# Side-chain swaps in a nanobody against a streptococcal bacteriocin immunity protein

A helical surface that mixes aromatic rings with amides, glutamates and basic side chains sets a binder a double problem: it must cover nonpolar patches without stranding the polar groups beside them. The bacteriocin immunity protein from Streptococcus presented such a surface to the nanobody (VHH) described here. All structures were predicted, and every change in binding was a computer model's assessment of them, not a measurement.

Target sequence, possibly a single domain of the protein: MIPIDRKRFFQLVATVYNHDRHQLTQNCQEALFEAAKALEKGEEPTLIVARLAYYVNIELLAFGVGTRAPNSLGELAMFLNHHKGTYAFKGLW

Starting nanobody: QVQLQESGGGLVQPGGSLRLSCAASGSSVSELYIGWYRQPPGKQREWVATIFSLGTAFYADSVKGRFAISRDNAKNTVYLQMNDLKPEDTAVYYCNAAKRIRQSWGQGTQVTVSS

Structure prediction before any mutation:
């Protein structure tokens, strides 16, 4: 299990929410709002990662060719997928 | 419905200080994410600082170390203390209250930093 840096996690969520939320769907905005709330309250971050990764990854797929997703959303996605238990070597099997 | 009233803008010399206020009604500031945004002349509105519902604060890189956001729950008011002001800080400053996908904006207050 990879430990989650809660301070960095919150910083990434806050950056997307504060700077770029207006470019996102309502579902993703709600997910970010709830993730920030849960992080601030000290809730277990593994569950927050799992819930938020679903919405963030779908959001990135919705940005197609010719529409550039915010860099902040991509950085958050990398963080979430790293902690969600996605393994690079699964693709070798 | 949340209503927001900004105040505290004005003309100040570089290096000076101002404190902006955002008074909220219709909901407690402790249940909202309250942020300051600014629109410099001829530019798009940009995020400045946010205080989350339990008091955690975040800042844009351009204002880190110079600006401080704070909250007085008894007065239902959020403040932006702006120190070491620079001409680049010249903008209309807007308060935003957000809850999930709902948000409210204040009318804006002008800050002018001129040498």
């Amino acid at each position: 299990m990879i430990p989650i840096d809660r301070k960095r996690f919150f910083q990434l969520v806050a950056t997307v929410y504060n700077h770029d939320r207006h470019q996102l769907t309502q579902n993703c905005q709600e997910a970010l709002f709830e993730a920030a709330k849960a992080l601030e309250k000290g809730e277990e971050p593994t569950l927050i990662v799992a819930r938020l990764a679903y919405y963030v990854n779908i959001e990135l797929l919705a940005f197609g060719v010719g529409t550039r997703a915010p860099n902040s959303l991509g950085e958050l996605a990398m963080f979430l997928n790293h902690h969600k238990g996605t393994y690079a070597f699964k693709g070798l099997w | 419905q949340v209503q927001l009233q900004e105040s505290g803008g004005g003309l100040v010399q570089p290096g000076g200080s101002l404190r902006l206020s955002c008074a909220a009604s219709g909901s407690s500031v402790s249940e909202l994410y309250i942020g300051w945004y600014r629109q410099p002349p001829g530019k798009q509105r940009e995020w400045v600082a946010t205080i989350f519902s339990l008091g955690t604060a975040f800042y844009a890189d351009s204002v880190k170390g110079r600006f401080a956001i704070s909250r007085d729950n008894a007065k239902n008011t959020v403040y932006l203390q702006m120190n070491d002001l620079k001409p680049e800080d010249t903008a209309v400053y807007y308060c935003n209250a957000a809850k999930r996908i709902r948000q409210s904006w204040g009318q804006g207050t002008q800050v002018t930093v001129s040498s």

Residues were numbered sequentially along each chain, not by an antibody scheme. Each candidate was built on and compared with the working design, the highest-ranked nanobody up to that point.

## The tip of CDR2

The swap p.Leu54Thr ranked lower than the starting nanobody. In CDR2, Leu54 had rested against the target's Glu40 and Lys41, with its backbone hydrogen-bonded to Glu40. The threonine variant adopted a different pose, in which residue 54 touched the target's Phe10 instead. A short, partly polar side chain may have been too little to hold the loop in place.

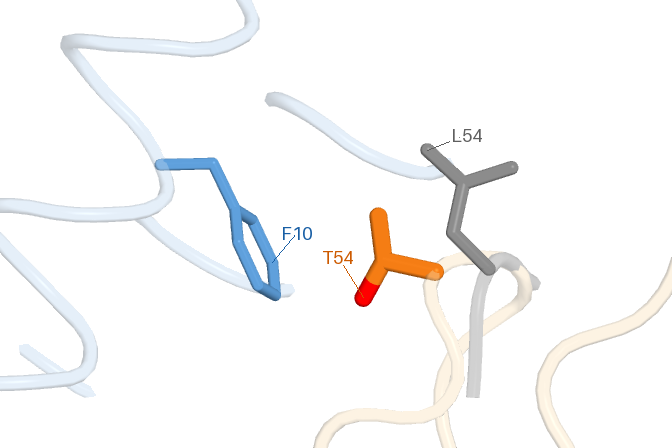
The p.Leu54Thr swap near target Phe10, with the old binder overlaid on the new pose, the old side chain in gray, the new one in orange and target residues in blue. In every panel, a dashed line is a polar contact in that particular model; the text goes by what most predictions agree on, which may be fewer bonds.

At the same position, p.Leu54Asp was predicted to be severely damaging. The model could not place this variant reliably, so its contacts were unknown. Aspartate removed leucine's nonpolar surface and would have brought a negative charge close to the target's Glu40, either of which could have been costly. Leu54 stayed.

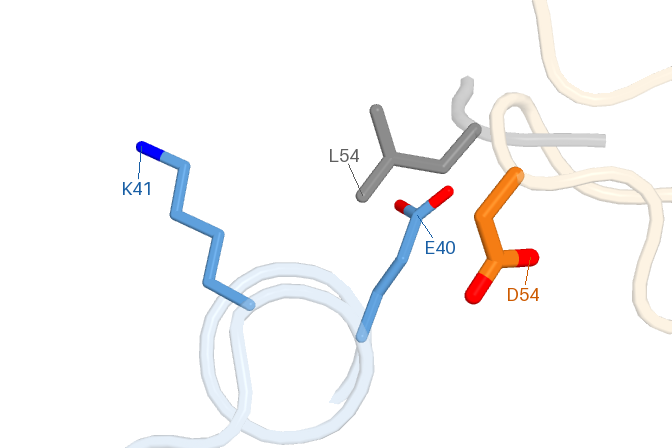
The p.Leu54Asp swap with target Glu40 and Lys41.

Next door, p.Ser53Leu was expected to help, and it entered the working design. Ser53 had hydrogen-bonded to the target's Glu40 through both backbone and side chain. Leucine kept the backbone bond and traded the other for contact with the target's Lys37. Lysine has a long hydrocarbon stem beneath its charge, and covering it was plausibly worth more than the hydroxyl's bond.

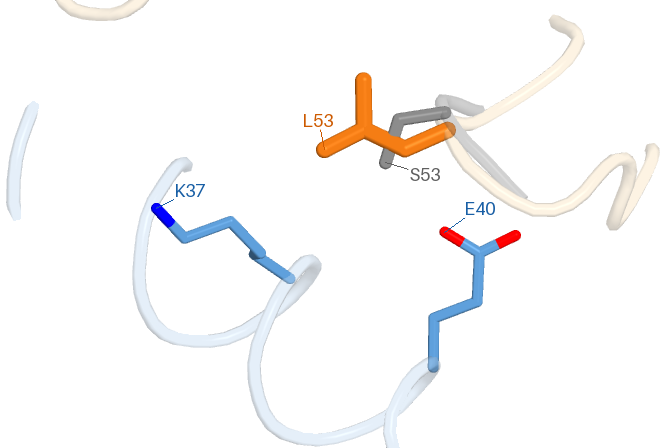
The p.Ser53Leu swap with target Lys37 and Glu40.

## The helical face and its acidic flank

A candidate combining p.Tyr33Arg in CDR1 with p.Phe52Arg in CDR2 ranked far lower and yielded no trustworthy pose. The binder's Tyr33 had lain against the target's Tyr17, Phe33 and Ala36, hydrogen-bonding to the backbone of target Phe33 and Lys37. Its Phe52 had covered the target's Phe10, Ala14 and Ala36. Positive charges seemed ill suited to this largely nonpolar patch, although the pair could not show which swap was responsible.

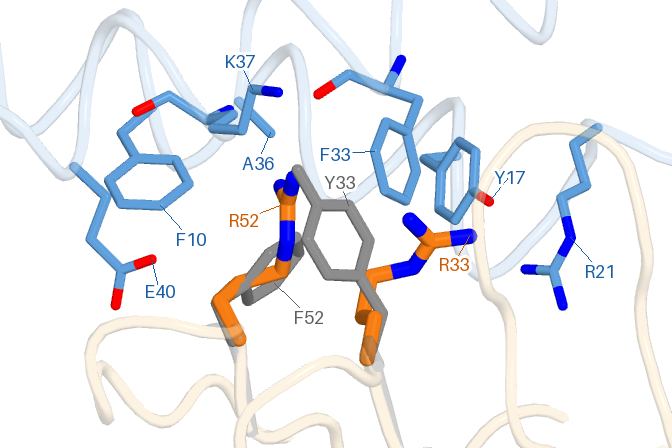
The p.Tyr33Arg and p.Phe52Arg swaps, overlaid on the earlier pose, with target residues including Phe10, Tyr17, Phe33 and Ala36.

In CDR3, p.Arg100Gly left the ranking essentially unchanged and was not adopted. Arg100 had leaned on the target's Glu30 and Phe33 and formed a salt bridge with Glu30. Glycine retained only the backbone hydrogen bond to the target's Tyr17. The side chain apparently added little overall, as can happen when water competes for a charge pair.

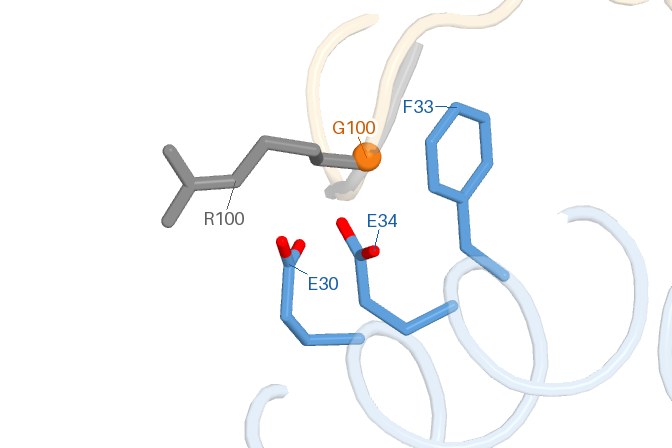
The p.Arg100Gly swap with target Glu30, Phe33 and Glu34.

The CDR2 swap p.Thr50Gln was expected to hurt. Thr50 had both touched and hydrogen-bonded to the target's Asn18, whereas glutamine kept the touch without the bond. Its amide was capable of hydrogen bonding, but probably sat on too long an arm for so close a partner. Threonine was retained.

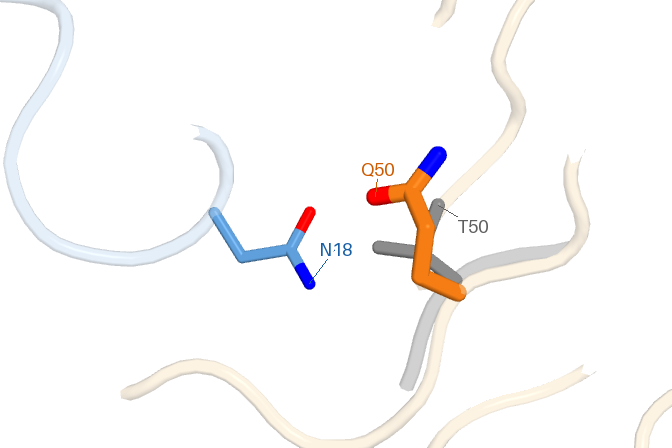
The p.Thr50Gln swap with target Asn18.

Together, p.Thr50Val and p.Phe58Tyr were predicted to be highly damaging, with no dependable placement on the target. Valine resembled threonine in shape but lacked the hydroxyl needed to bond with the target's Asn18. Tyrosine added a hydroxyl to a CDR2 ring that had lain over the target's Phe10, Gln11 and Ala14. Neither swap was tested alone, so the cause remained open.

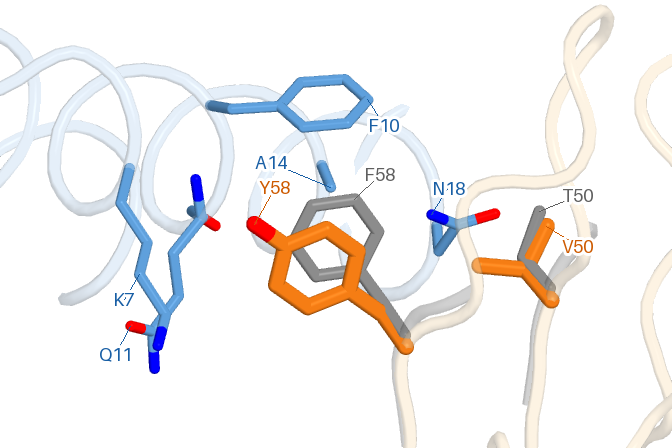
The p.Thr50Val and p.Phe58Tyr swaps with target Lys7, Phe10, Gln11, Ala14 and Asn18.

On its own, p.Phe52Arg ranked far below the working design, and its pose was again uncertain. This swap was therefore sufficient for a large predicted loss, leaving the effect of arginine at binder position 33 unresolved. The surface that Phe52 had covered, the target's Phe10, Ala14 and Ala36, offered no side chain able to compensate a buried charge, which was the likely difficulty.

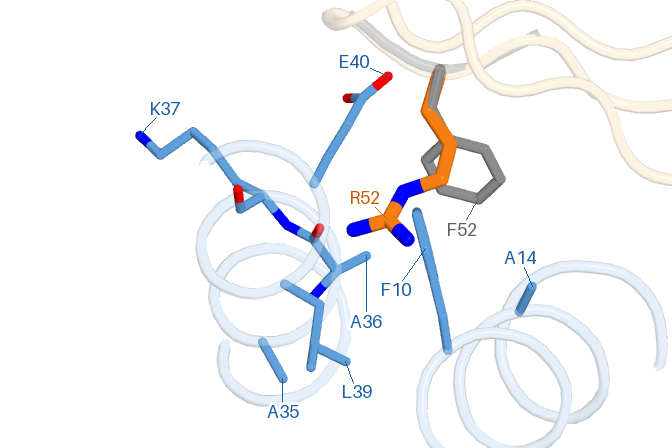
The p.Phe52Arg swap, overlaid on the earlier pose, with target residues including Phe10, Ala14 and Ala36.

## The edges of the site

With p.Leu53Phe, the nanobody ranked lower, so leucine remained. The ring kept leucine's contact with the target's Lys37 and the backbone bond to Glu40, and it also reached the target's Phe33. In CDR3, however, Ala98 lost its contact with the target's Tyr17 and Arg100 lost its backbone bond to that residue, while Ile101 gained a contact with the target's Glu30. The bulkier side chain may have nudged the binder enough to disturb a distant loop.

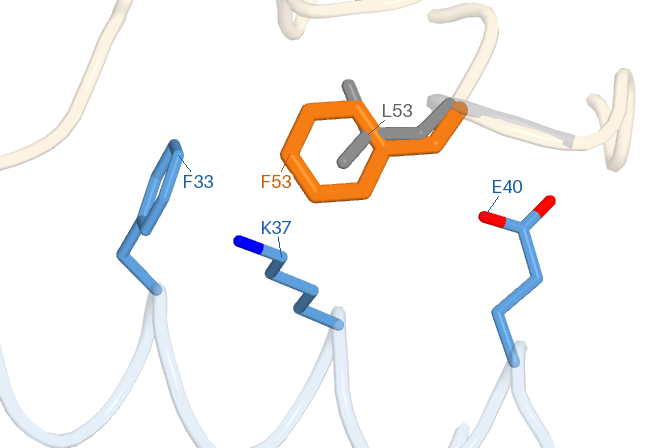
The p.Leu53Phe swap with target Phe33, Lys37 and Glu40.

The CDR3 swap p.Ile101Ser was predicted to be advantageous and was carried forward. Isoleucine had touched only the target's Gln26. Serine kept that contact, met the target's Glu30 as well and hydrogen-bonded to it. A small hydroxyl appeared to suit this polar stretch of helix better than a branched hydrocarbon did.

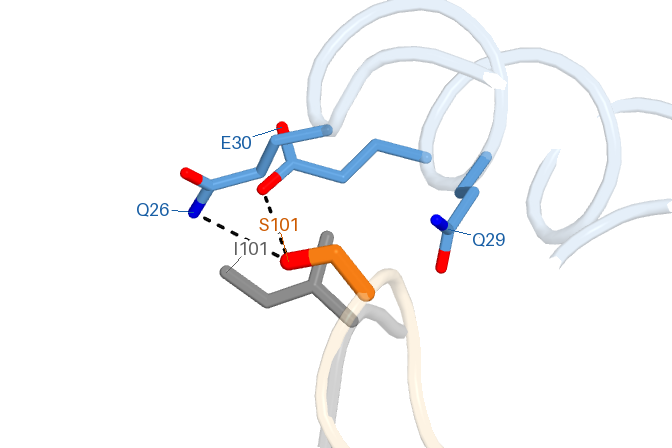
The p.Ile101Ser swap with target Gln26, Gln29 and Glu30.

Repeated with Ser101 in place, p.Leu53Phe was expected to hurt substantially. This time the ring lost leucine's contact with the target's Lys37, leaving only the backbone bond to Glu40. The binder's Tyr33 also lost its hydrogen bond to the backbone of the target's Phe33. In both backgrounds the ring cost contacts elsewhere, suggesting that it was too large or too rigid for this position.

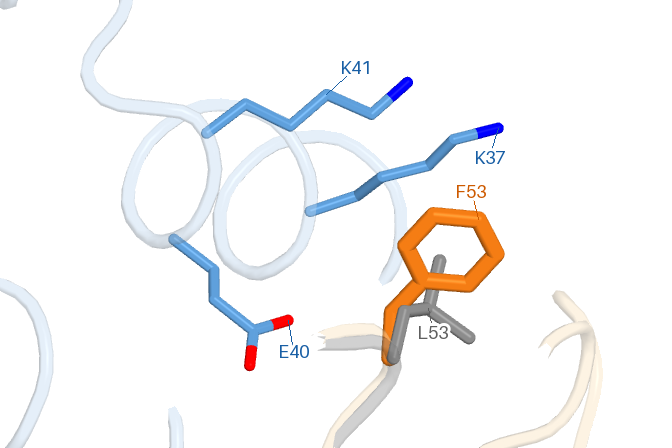
The p.Leu53Phe swap with target Lys37, Glu40 and Lys41.

The pair p.Leu32Tyr and p.Gln103Glu ranked higher, and both joined the working design. Residue 32, in CDR1, had no persistent contact with the target before or after. In CDR3, Gln103 had hydrogen-bonded to the target's Arg21, whereas glutamate formed a salt bridge with it and hydrogen-bonded to the target's His22. Charge complementarity was the more evident explanation, but the swaps were never separated, and an indirect contribution from Tyr32 could not be excluded.

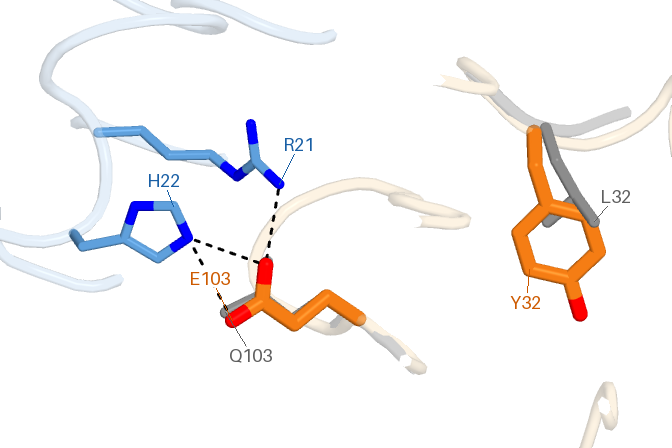
The p.Leu32Tyr and p.Gln103Glu candidate with target Arg21 and His22.

## The aromatic center and its border

Introducing p.Phe52Lys with p.Arg100Tyr sent the candidate far down the ranking, and the model settled on no credible pose. Lysine put a charge where Phe52 had covered the target's Phe10, Ala14 and Ala36. Tyrosine replaced an arginine that, in this working design, formed salt bridges with the target's Glu30 and Glu34. The earlier arginine at 52 and glycine at 100 made the lysine the stronger suspect, though a bulky ring at 100 might have carried its own cost.

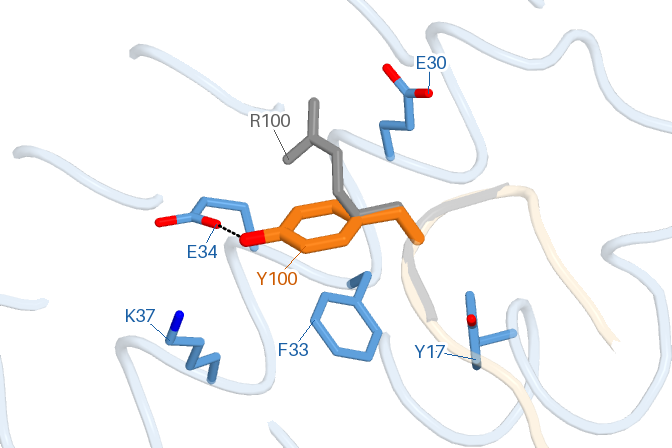
The p.Arg100Tyr swap with target Tyr17, Glu30, Phe33, Glu34 and Lys37.

The swap p.Phe52Tyr was predicted to be tolerated, without an advantage that would displace phenylalanine. Tyrosine preserved the contacts with the target's Phe10, Ala14 and Ala36, and additionally touched and hydrogen-bonded to its Asn18. The ring seemed to be what mattered, and the new bond may only have repaid the cost of taking a hydroxyl out of water.

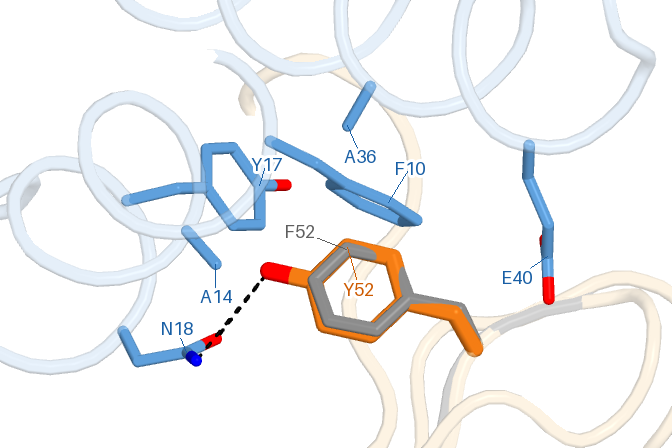
The p.Phe52Tyr swap with target residues including Phe10, Ala14, Asn18 and Ala36.

In CDR1, p.Tyr33Phe ranked about level with the working design, which kept tyrosine. The new ring still lay against the target's Tyr17, Phe33 and Ala36, but the hydrogen bonds to the backbone of target Phe33 and Lys37 were gone. Here too, nonpolar contact appeared to count for more than the hydroxyl.

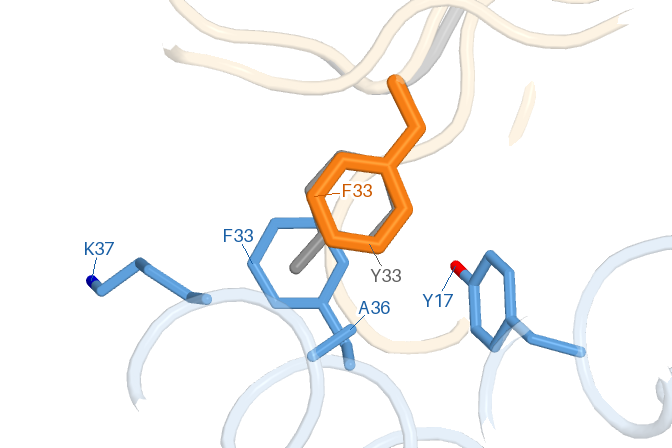
The p.Tyr33Phe swap with target Tyr17, Phe33, Ala36 and Lys37.

The CDR2 swap p.Phe58Val was expected neither to help nor to hurt, and was set aside. Valine maintained contact with the target's Phe10 and Ala14 while giving up Gln11. A much smaller nonpolar group apparently covered enough of this patch.

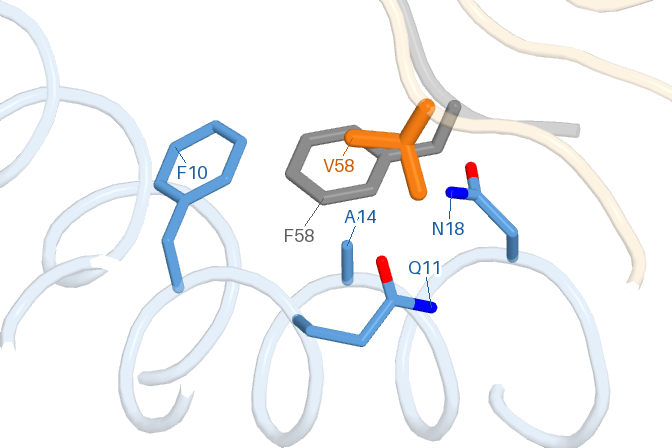
The p.Phe58Val swap with target Phe10, Gln11, Ala14 and Asn18.

For p.Phe58Met, the ranking also held steady, and Phe58 remained. Methionine touched the target's Gln11 and Ala14 but not Phe10, and the binder's Phe52 lost contact with the target's Ala36. The contacts did not explain why these losses came at no clear cost. Position 58 seemed to accept varied nonpolar shapes, all of which reached Ala14.

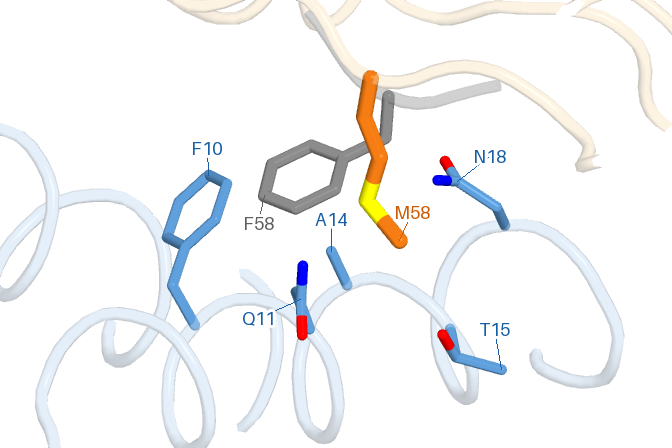
The p.Phe58Met swap with target Phe10, Gln11, Ala14, Thr15 and Asn18.

Also in CDR2, p.Thr56Ser was predicted to be neutral and was not kept. Like threonine, serine touched the target's Phe10 and Glu40 and hydrogen-bonded to Glu40 through backbone and side chain. With the hydroxyl preserved, the methyl group appeared dispensable.

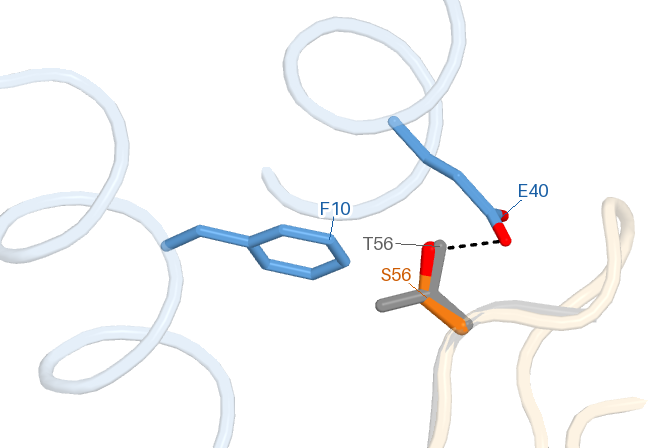
The p.Thr56Ser swap with target Phe10 and Glu40.

## The assembled interface

The best design overall carried p.Leu32Tyr, p.Ser53Leu, p.Ile101Ser and p.Gln103Glu. It ranked far higher than the starting nanobody, and its interface was predicted with confidence.

Final nanobody: QVQLQESGGGLVQPGGSLRLSCAASGSSVSEYYIGWYRQPPGKQREWVATIFLLGTAFYADSVKGRFAISRDNAKNTVYLQMNDLKPEDTAVYYCNAAKRSRESWGQGTQVTVSS

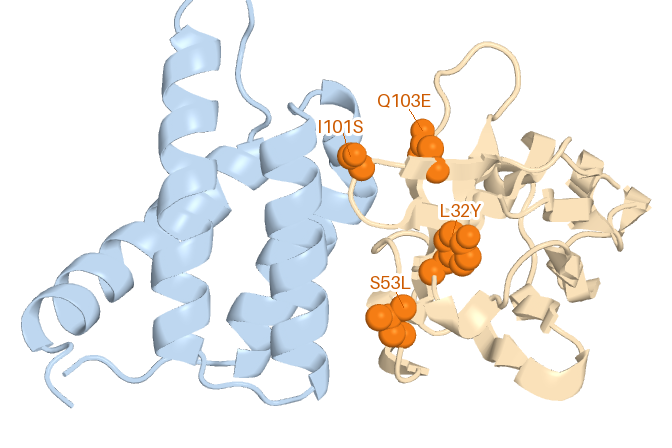
The whole final complex, with the target in pale blue, the binder in pale orange and side chains that differ from the start as orange spheres.

## What the target asked of a binder

At the center, the predictions favored aromatic rings at binder positions 33 and 52, covering the target's Phe10, Ala14, Tyr17, Phe33 and Ala36. Phenylalanine or tyrosine served at either position, while nearby position 58 accepted phenylalanine, valine or methionine. At the CDR2 tip, they favored leucines at 53 and 54 against the target's Lys37, Glu40 and Lys41, with the loop backbone and a small hydroxyl residue at 56 bonding to Glu40.

For the polar surroundings, the predictions favored Thr50 at the target's Asn18, Ser101 at its Glu30 and, tested only alongside Tyr32, Glu103 at its Arg21 and His22. The binder's framework residues Tyr37 and Trp47 and its CDR3 residue Asn96 also engaged the target between Asn18 and Arg21, but were never varied. The Arg100 side chain appeared dispensable where it was removed.

The predictions argued against a positive charge at binder position 52, phenylalanine at 53, short polar or acidic residues at 54, and a longer side chain that lost the Asn18 hydrogen bond at 50.